Designing a minibinder for Cytophaga hutchinsonii octanoyltransferase

Target octanoyltransferase: MHKNTNKSVLVEDLGLIDYQQAWDYQTQLFNSTIEKKLALRDLPEDEQVAPGNFLIFCEHPHVYTLGKSGKREHLLISEAQLQHAQAAYYEINRGGDITYHGPGQLVGYPIFDLDNFFTDIHKYLRYIEEAIILTLADFNIVAGRIDGLTGVWIESDNPLKARKICAMGVKASRWVTMHGFALNVQPDLTYFKNIVPCGIDDKAVTSIEQELNTTVSMQAVKDYLLKHLTALFELHIENTTHTT

Starting binder: MSNEKNYKLIVNGKEIEITKEEYEEVLDFLAEGLPPLDPDIEVSSGGIDVEGPEVYERIIDLLRR

Folding the sequences together gives this model.
Amino acid sequence: MHKNTNKSVLVEDLGLIDYQQAWDYQTQLFNSTIEKKLALRDLPEDEQVAPGNFLIFCEHPHVYTLGKSGKREHLLISEAQLQHAQAAYYEINRGGDITYHGPGQLVGYPIFDLDNFFTDIHKYLRYIEEAIILTLADFNIVAGRIDGLTGVWIESDNPLKARKICAMGVKASRWVTMHGFALNVQPDLTYFKNIVPCGIDDKAVTSIEQELNTTVSMQAVKDYLLKHLTALFELHIENTTHTT
Amino acid sequence: MSNEKNYKLIVNGKEIEITKEEYEEVLDFLAEGLPPLDPDIEVSSGGIDVEGPEVYERIIDLLRR
């Protein structure tokens, strides 16, 4: 019997949201999607409608998050200095090392069932990178990749000048994804000076604002990025007002 | 500089230092290469974290270790 795939995506823009709240909501959608797809196995095939997908856009107040492979020493500032910077700190059950989020950084959390697209975590990660590369091109910024690293980089072919403009880490369970990307539109990049990345991802960071020497519309960035994600994944964007 | 084992693989909680080439090889293996194991997969810069039944033995065999 044929599998009924579902490329409908509910896009939710949460604005500036607390990190823990977004983590909890992302986790709820991830677990709910897995539960729904497992429950389908108990239905007749002609009643098996794949669960829809989600794309969360948000920004976070200043926060440092330490993943499973990091150490507290990779954050270079004390608790008192965190309070002066108005930054939170969390140790979380996420892959990777320490990272930073803050206002002006566009965070995206795609909660996709990859059974609707392709069951290849490597291809999924590269498709998101491509959408971001194409978005940057709409702002006349040439961007690329570095083999063996995730994310999107400026001057990626020059080891001395390469600088990360988008961080990325992804997870899949039962081919449902969580986590995603953080695109530096116009955050205060000085917050990155408070961390020492460990390992092979020790390069400089940049932003759209830094590359262009001006600010841009966050909404324009979201609009271009959604356009490119839609084209690459062949999404059908669901509007909640249409359900009535 | 010639030590290529700068990448990290965590399999069922056990850490293994790997090369860039091994990182890419594991990513390709984890795509559609592990049915019916259904592993949980997490990918970041220079790191892969995978959990699942029998996944450790299969990855160790892949890496010839």
């Amino acid at each position: 019997m044929h599998k009924n795939t579902n490329k409908s995506v509910l896009v939710e823009d949460l604005g500036l949201i607390d990190y823990q709240q977004a983590w909890d909501y992302q986790t709820q959608l991830f677990n709910s999607t897995i539960e729904k797809k497992l429950a389908l196995r108990d239905l007749p095939e002609d009643e098996q409608v794949a669960p829809g997908n989600f794309l969360i856009f948000c920004e976070h107040p200043h926060v440092y998050t330490l993943g499973k492979s990091g150490k507290r020493e990779h954050l270079l500032i004390s608790e008192a200095q965190l309070q002066h910077a108005q930054a939170a700190y969390y140790e979380i059950n996420r892959g990777g090392d320490i990272t930073y989020h803050g206002p002006g950084q566009l965070v995206g959390y795609p909660i996709f069932d990859l059974d609707n697209f392709f069951t290849d975590i490597h291809k999924y990660l590269r498709y998101i990178e491509e959408a971001i590369i194409l978005t940057l091109a709409d702002f006349n910024i040439v961007a690329g990749r570095i083999d063996g690293l995730t994310g999107v980089w400026i001057e990626s072919d020059n080891p001395l000048k390469a600088r990360k403009i988008c961080a990325m880490g992804v997870k899949a369970s039962r081919w449902v994804t969580m986590h995603g990307f953080a695109l530096n539109v116009q955050p205060d990049l000085t917050y990155f000076k408070n961390i020492v990345p460990c390992g092979i991802d020790d390069k400089a960071v940049t932003s759209i604002e830094q590359e262009l020497n001006t600010t841009v519309s966050m909404q324009a960035v979201k609009d271009y990025l959604l356009k490119h994600l839609t084209a690459l994944f062949e999404l059908h964007i669901e509007n909640t007002t249409h359900t009535t | 500089m010639s030590n290529e084992k700068n990448y990290k693989l965590i399999v069922n909680g056990k850490e293994i230092e790997i090369t860039k080439e091994e990182y890419e090889e594991v990513l390709d293996f984890l795509a559609e290469g592990l049915p019916p194991l259904d592993p949980d997969i997490e990918v970041s810069s220079g790191g892969i974290d995978v959990e699942g039944p029998e996944v450790y033995e299969r990855i160790i065999d892949l890496l010839r270790r």

Plausible as they may look, all the structures and binding effects here are computed, not measured.

Step 1. Problem: Would I regret ordering a binder with Tyr23Leu and Glu42Lys? Solution: Probably; predicted binding is far worse than for the incumbent, the best design so far, and the variant cannot be placed reliably. In the incumbent, Tyr23 on the binder's first helix rests against target Gly148. Glu42, on its third strand, forms a salt bridge with target Lys68 and lies against target Lys171. A positive charge between those lysines may be repelled, though either mutation could be responsible.

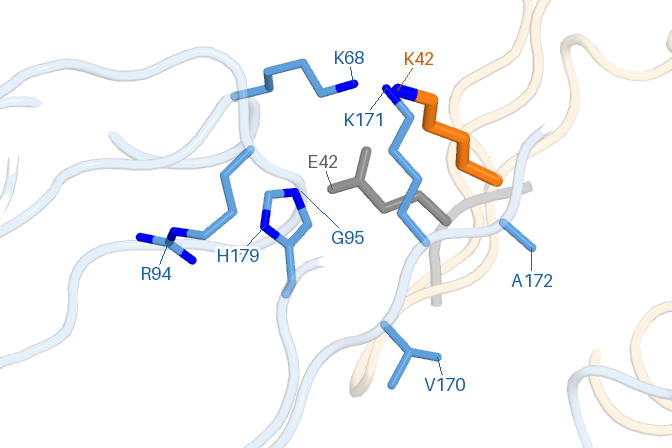
Glu42Lys laid onto the earlier pose, with the old side chain gray, the new one orange and target residues, including Lys68 and Lys171, blue. Dashes in these pictures mark polar contacts in a single prediction; the text counts only contacts that most of the models share.

Step 2. Problem: Would the Lys8Tyr, Lys20Ser variant bind more weakly than the incumbent, or more strongly? Solution: Much more weakly, the prediction says, with no dependable binding mode. Lys8, on the first strand, only grazes target Ser69, while Lys20, on the first helix, leans on target Asp147 and Gly148. Serine may be too short to reach that loop, but its effect cannot be separated from the tyrosine's.

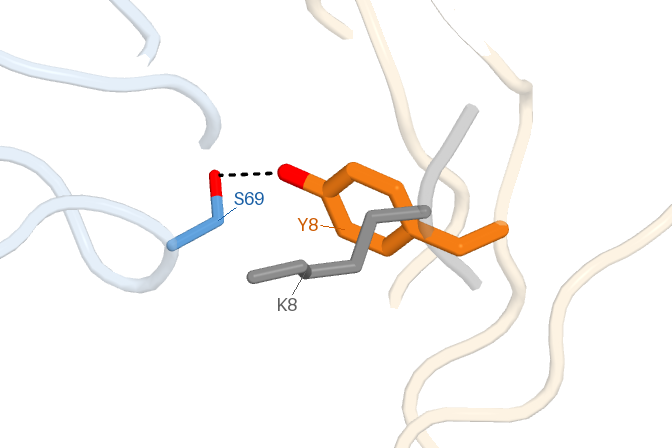
Lys8Tyr beside target Ser69.

Step 3. Problem: Is binding preserved with Asn3Thr and Gly47Tyr? Solution: Preserved and improved in the model, so both mutations enter the incumbent. Loop position 3 makes no lasting target contact before or after. Gly47, on the fourth strand, makes none either, but Tyr47 lies against target Ser69 and Gly95. Such small residues leave room for a flat ring, making the tyrosine the likelier contributor, although it is not tested alone.

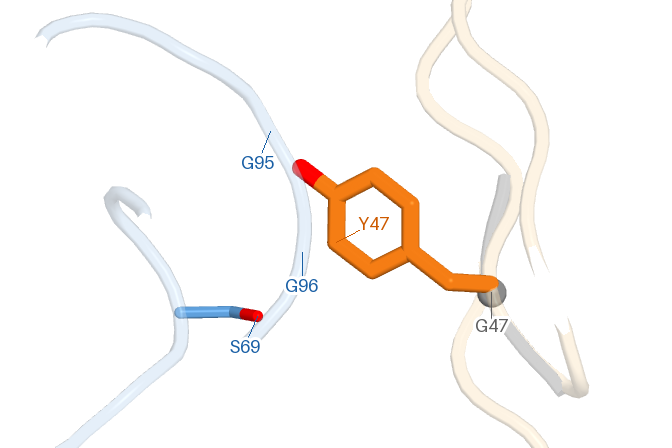
Gly47Tyr with target Ser69, Gly95 and Gly96.

Step 4. Problem: Could you check whether Glu42Thr with Ser45Gln gives the target a stronger partner? Solution: No, the computed partner is weaker. Thr42 loses glutamate's hydrogen bond to the backbone of target Gly95 and only skims the surface. In the nearby binder loop, Ser45 hydrogen-bonds to target Thr150 and Asp201. Gln45 keeps the bond from its own backbone to Thr150 but trades the others for one to target Lys164. The longer side chain may fit this polar niche poorly.

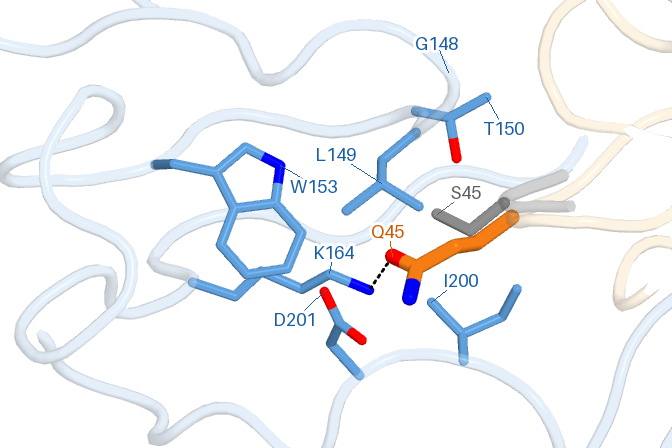
Ser45Gln among target Leu149, Thr150, Lys164 and Asp201.

Step 5. Problem: Is Ser45Gly on its own an order I'd regret? Solution: Probably; predicted binding gets worse. Glycine keeps its backbone hydrogen bond to target Thr150 but loses the side-chain bonds and the contact with target Leu149 and Asp201. Binder Glu24 also loses a salt bridge to target Arg126. Together with step 4, this suggests that serine's small hydroxyl side chain matters here.

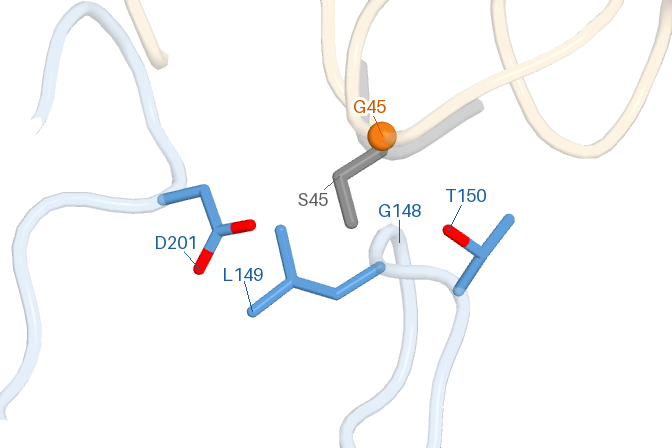
Ser45Gly near target Leu149, Thr150 and Asp201.

Step 6. Problem: Would Ile41Gln weaken or strengthen binding? Solution: It is predicted to weaken it greatly, leaving no trustworthy pose. Ile41, on the third strand, nestles against target Ile121 and Trp175 while its backbone pairs with target Ala172. Glutamine's flexible, polar side chain is probably a poor substitute for isoleucine's compact shape on this greasy patch.

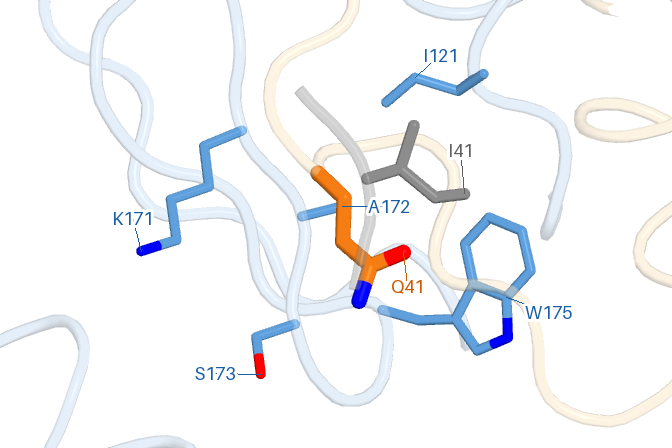
Ile41Gln laid onto the earlier pose, near target Ile121, Ala172 and Trp175.

Step 7. Problem: Does binding survive Ile41Met and Gly46Met? Solution: No, it falls sharply in the model, and the binder's placement becomes uncertain. Methionine keeps position 41 hydrophobic but lacks isoleucine's branching. Gly46 sits in a loop, with its backbone hydrogen-bonded to that of target Gly148, and a long side chain could crowd it. Either change might account for the loss.

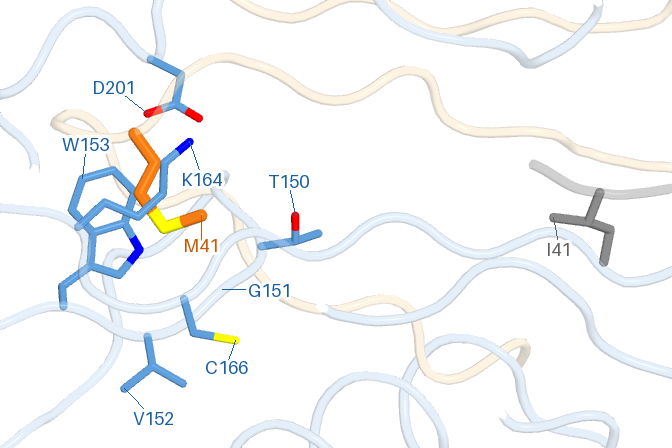
Ile41Met laid onto the earlier pose, with target Thr150, Trp153, Lys164 and Asp201 among the residues drawn.

Step 8. Problem: Do Glu42Tyr and Val43Thr make a stronger partner for the target? Solution: No, a far weaker one is predicted. Tyr42 lies against target Lys68, Asn93 and Lys171 but gives up the hydrogen bond to target Gly95. Next along the strand, Val43 touches target Ile121 and Leu125. Thr43 keeps the backbone pairing with target Val170 but loses Leu125. Swapping a methyl for a hydroxyl on this hydrophobic surface may be costly, though the tyrosine could share the blame.

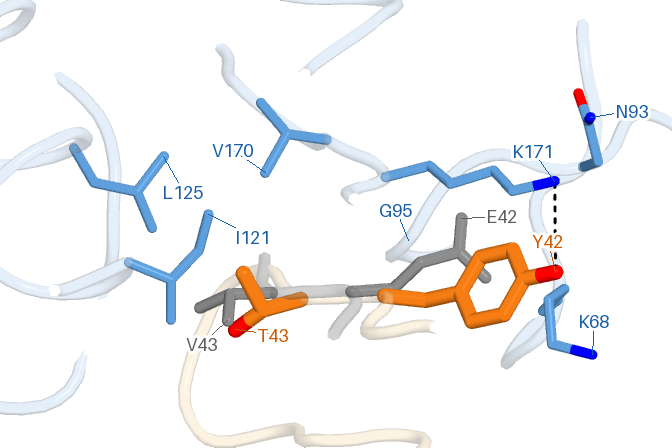
Glu42Tyr and Val43Thr with target Lys68, Asn93, Ile121, Leu125 and Lys171.

Step 9. Problem: Would I be sorry to have ordered Leu27Glu with Val43Met? Solution: Probably; modelled binding is far worse. Glu27, on the first helix, still meets target His122, but brings a charge where leucine was nonpolar. Met43 keeps target Leu125 and loses Ile121, and binder Glu24 loses its bonds to target Arg126 and Gly148. Neither mutation is isolated, but valine appears to span the hydrophobic pair better than either replacement.

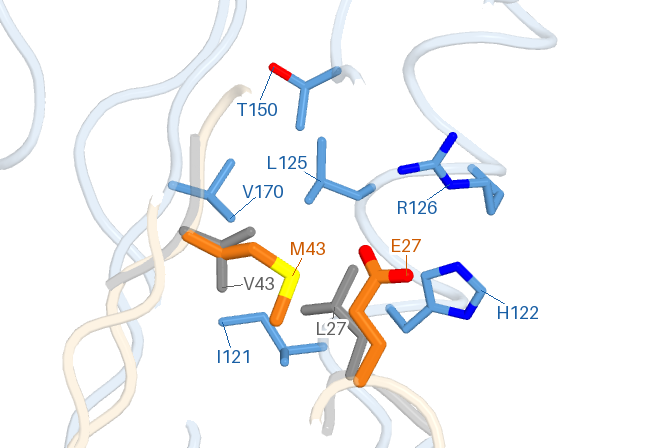
Val43Met and Leu27Glu with target Ile121, His122, Leu125 and Arg126.

Step 10. Problem: Would the Lys8Leu, Glu24Asn variant be the weaker binder or the stronger? Solution: Probably neither; it is predicted to roughly equal the incumbent, which stays. Leu8, like the lysine, just brushes target Ser69. On the first helix, Asn24 gives up glutamate's bonds to target His122, Arg126 and Gly148 and hydrogen-bonds to target Asp147 instead. Binder Lys20 gains a salt bridge to that aspartate, so the new contacts may offset the old.

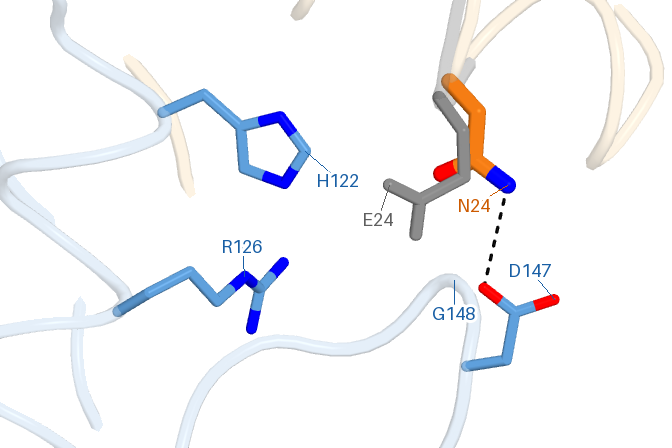
Glu24Asn with target His122, Arg126, Asp147 and Gly148.

Step 11. Problem: Is binding preserved in the Pro35Ala variant? Solution: Yes, and it is predicted to improve, so Ala35 joins the incumbent. Pro35, on the first helix, has no consistent target contact, whereas alanine settles against target Trp175. Removing proline's rigid ring may let the backbone bring a methyl group up to the tryptophan. The gain comes even though binder Gly46 loses its hydrogen bond to target Gly148.

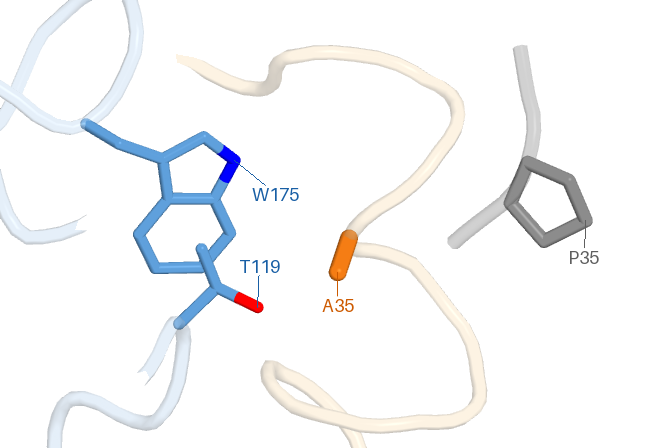
Pro35Ala near target Thr119 and Trp175, with the old binder laid onto the new pose.

Step 12. Problem: Could you check whether Asp38Glu with Glu42Ser makes a stronger partner? Solution: Yes, a stronger one by prediction, and both mutations are kept. Loop residue Asp38 rests on target Arg174. The longer Glu38 forms salt bridges with target Arg41 and Arg174 and reaches Trp175, although it also nears the like-charged target Asp115. Ser42 makes only light contact, giving up glutamate's bonds to target Lys68 and Gly95. The extra reach at 38 plausibly drives the gain, but the mutations are not separated.

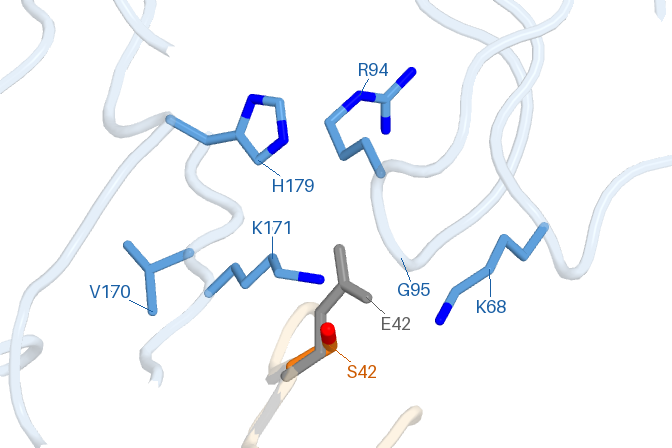
Glu42Ser with target Lys68, Gly95 and Lys171.

Step 13. Problem: Is Leu30Ile something I'd regret ordering? Solution: Not really; predicted binding is about the same, and the incumbent stays. Leu30, on the first helix, grazes target Ile121 and Trp175, while isoleucine sits more firmly against the tryptophan. The edge of this hydrophobic patch seems to accept either shape.

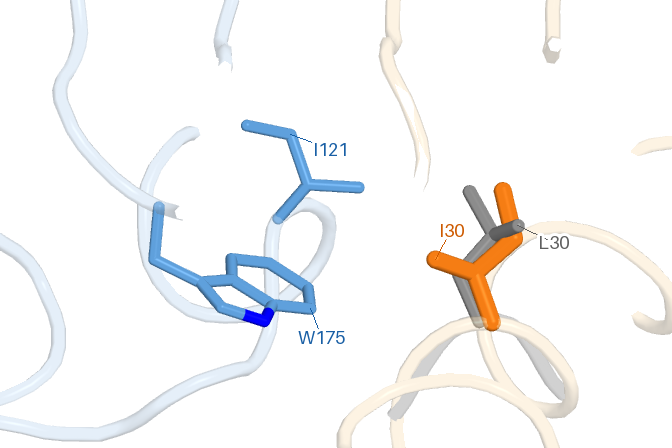
Leu30Ile beside target Ile121 and Trp175.

Step 14. Problem: Would Tyr23His bind more weakly or more strongly? Solution: Probably neither; the computed result is roughly equal, so Tyr23 remains. The smaller ring only skims target Gly148, and binder Glu24 loses its hydrogen bond there and approaches the like-charged target Asp147. Meanwhile, binder Lys20 gains a salt bridge to Asp147 and binder Tyr47 reaches target Gly96, perhaps balancing the losses.

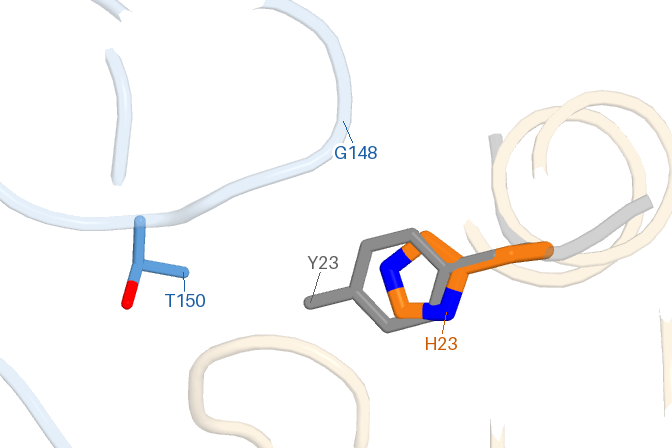
Tyr23His near target Gly148 and Thr150.

Step 15. Problem: Is binding maintained with Ala31Val and Ile41Leu? Solution: No, the model shows a large drop. Val31, on the first helix, touches target Asp120 as alanine does, and Leu41 keeps isoleucine's contacts with target Ile121, Trp175 and Ala172. The contacts do not explain this result. Extra bulk at 31 and shifted branching at 41 are both possible causes.

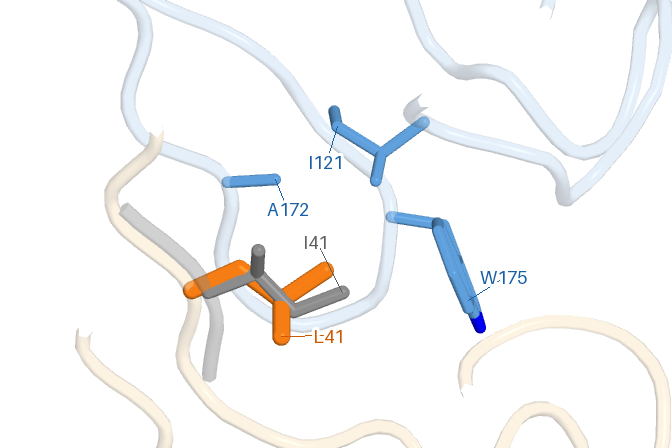
Ile41Leu with target Ile121, Ala172 and Trp175.

Step 16. Problem: Do Glu38Asn and Ile41Tyr give the target a stronger partner? Solution: No, a much weaker one is expected. Short, neutral Asn38 loses the salt bridges to target Arg41 and Arg174 and hardly reaches Trp175. Tyr41 keeps isoleucine's contacts, but binder Ala35 loses a backbone hydrogen bond to target Trp175. The missing charge, the bulky ring or both could be responsible.

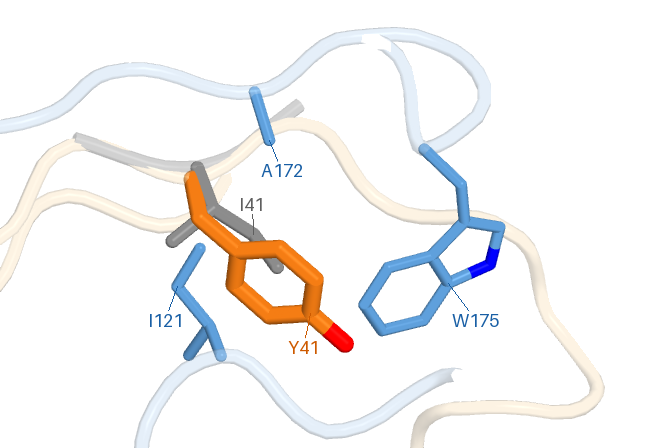
Ile41Tyr with target Ile121, Ala172 and Trp175.

The best design overall is the incumbent from step 12, carrying Asn3Thr, Pro35Ala, Asp38Glu, Glu42Ser and Gly47Tyr. It is predicted to bind far better than the starting design, with a confidently modelled interface.

Final binder: MSTEKNYKLIVNGKEIEITKEEYEEVLDFLAEGLAPLEPDISVSSGYIDVEGPEVYERIIDLLRR

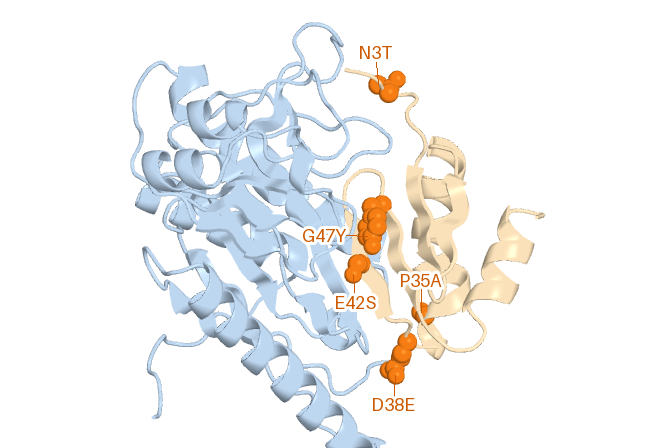
The final complex, with the target pale blue, the binder pale orange and side chains that differ from the start as orange spheres.

The predictions favor a binder strand that pairs with target Val170 and Ala172 and sets the branched, hydrophobic Ile41 and Val43 against target Ile121, Leu125 and Trp175. Every variant altering either residue fares far worse, although only Ile41Gln is tested alone. Just beyond that strand, they favor a small hydroxyl at binder position 45 to hydrogen-bond with target Thr150.

Around this core, the modelled gains come with alanine at binder position 35 against target Trp175, a long acidic side chain at 38 reaching target Arg41 and Arg174, and an aromatic ring at 47 over target Ser69 and Gly95. The last two each arrive with a second mutation, so their credit is inferred. Binder positions 23, 24 and 30 tolerate the substitutions His, Asn and Ile, respectively, and 42 can be serine. The predictions argue against proline at 35, removing or lengthening the side chain at 45, polar residues on the hydrophobic patch and, more tentatively, a positive charge at 42 beside the target's lysines.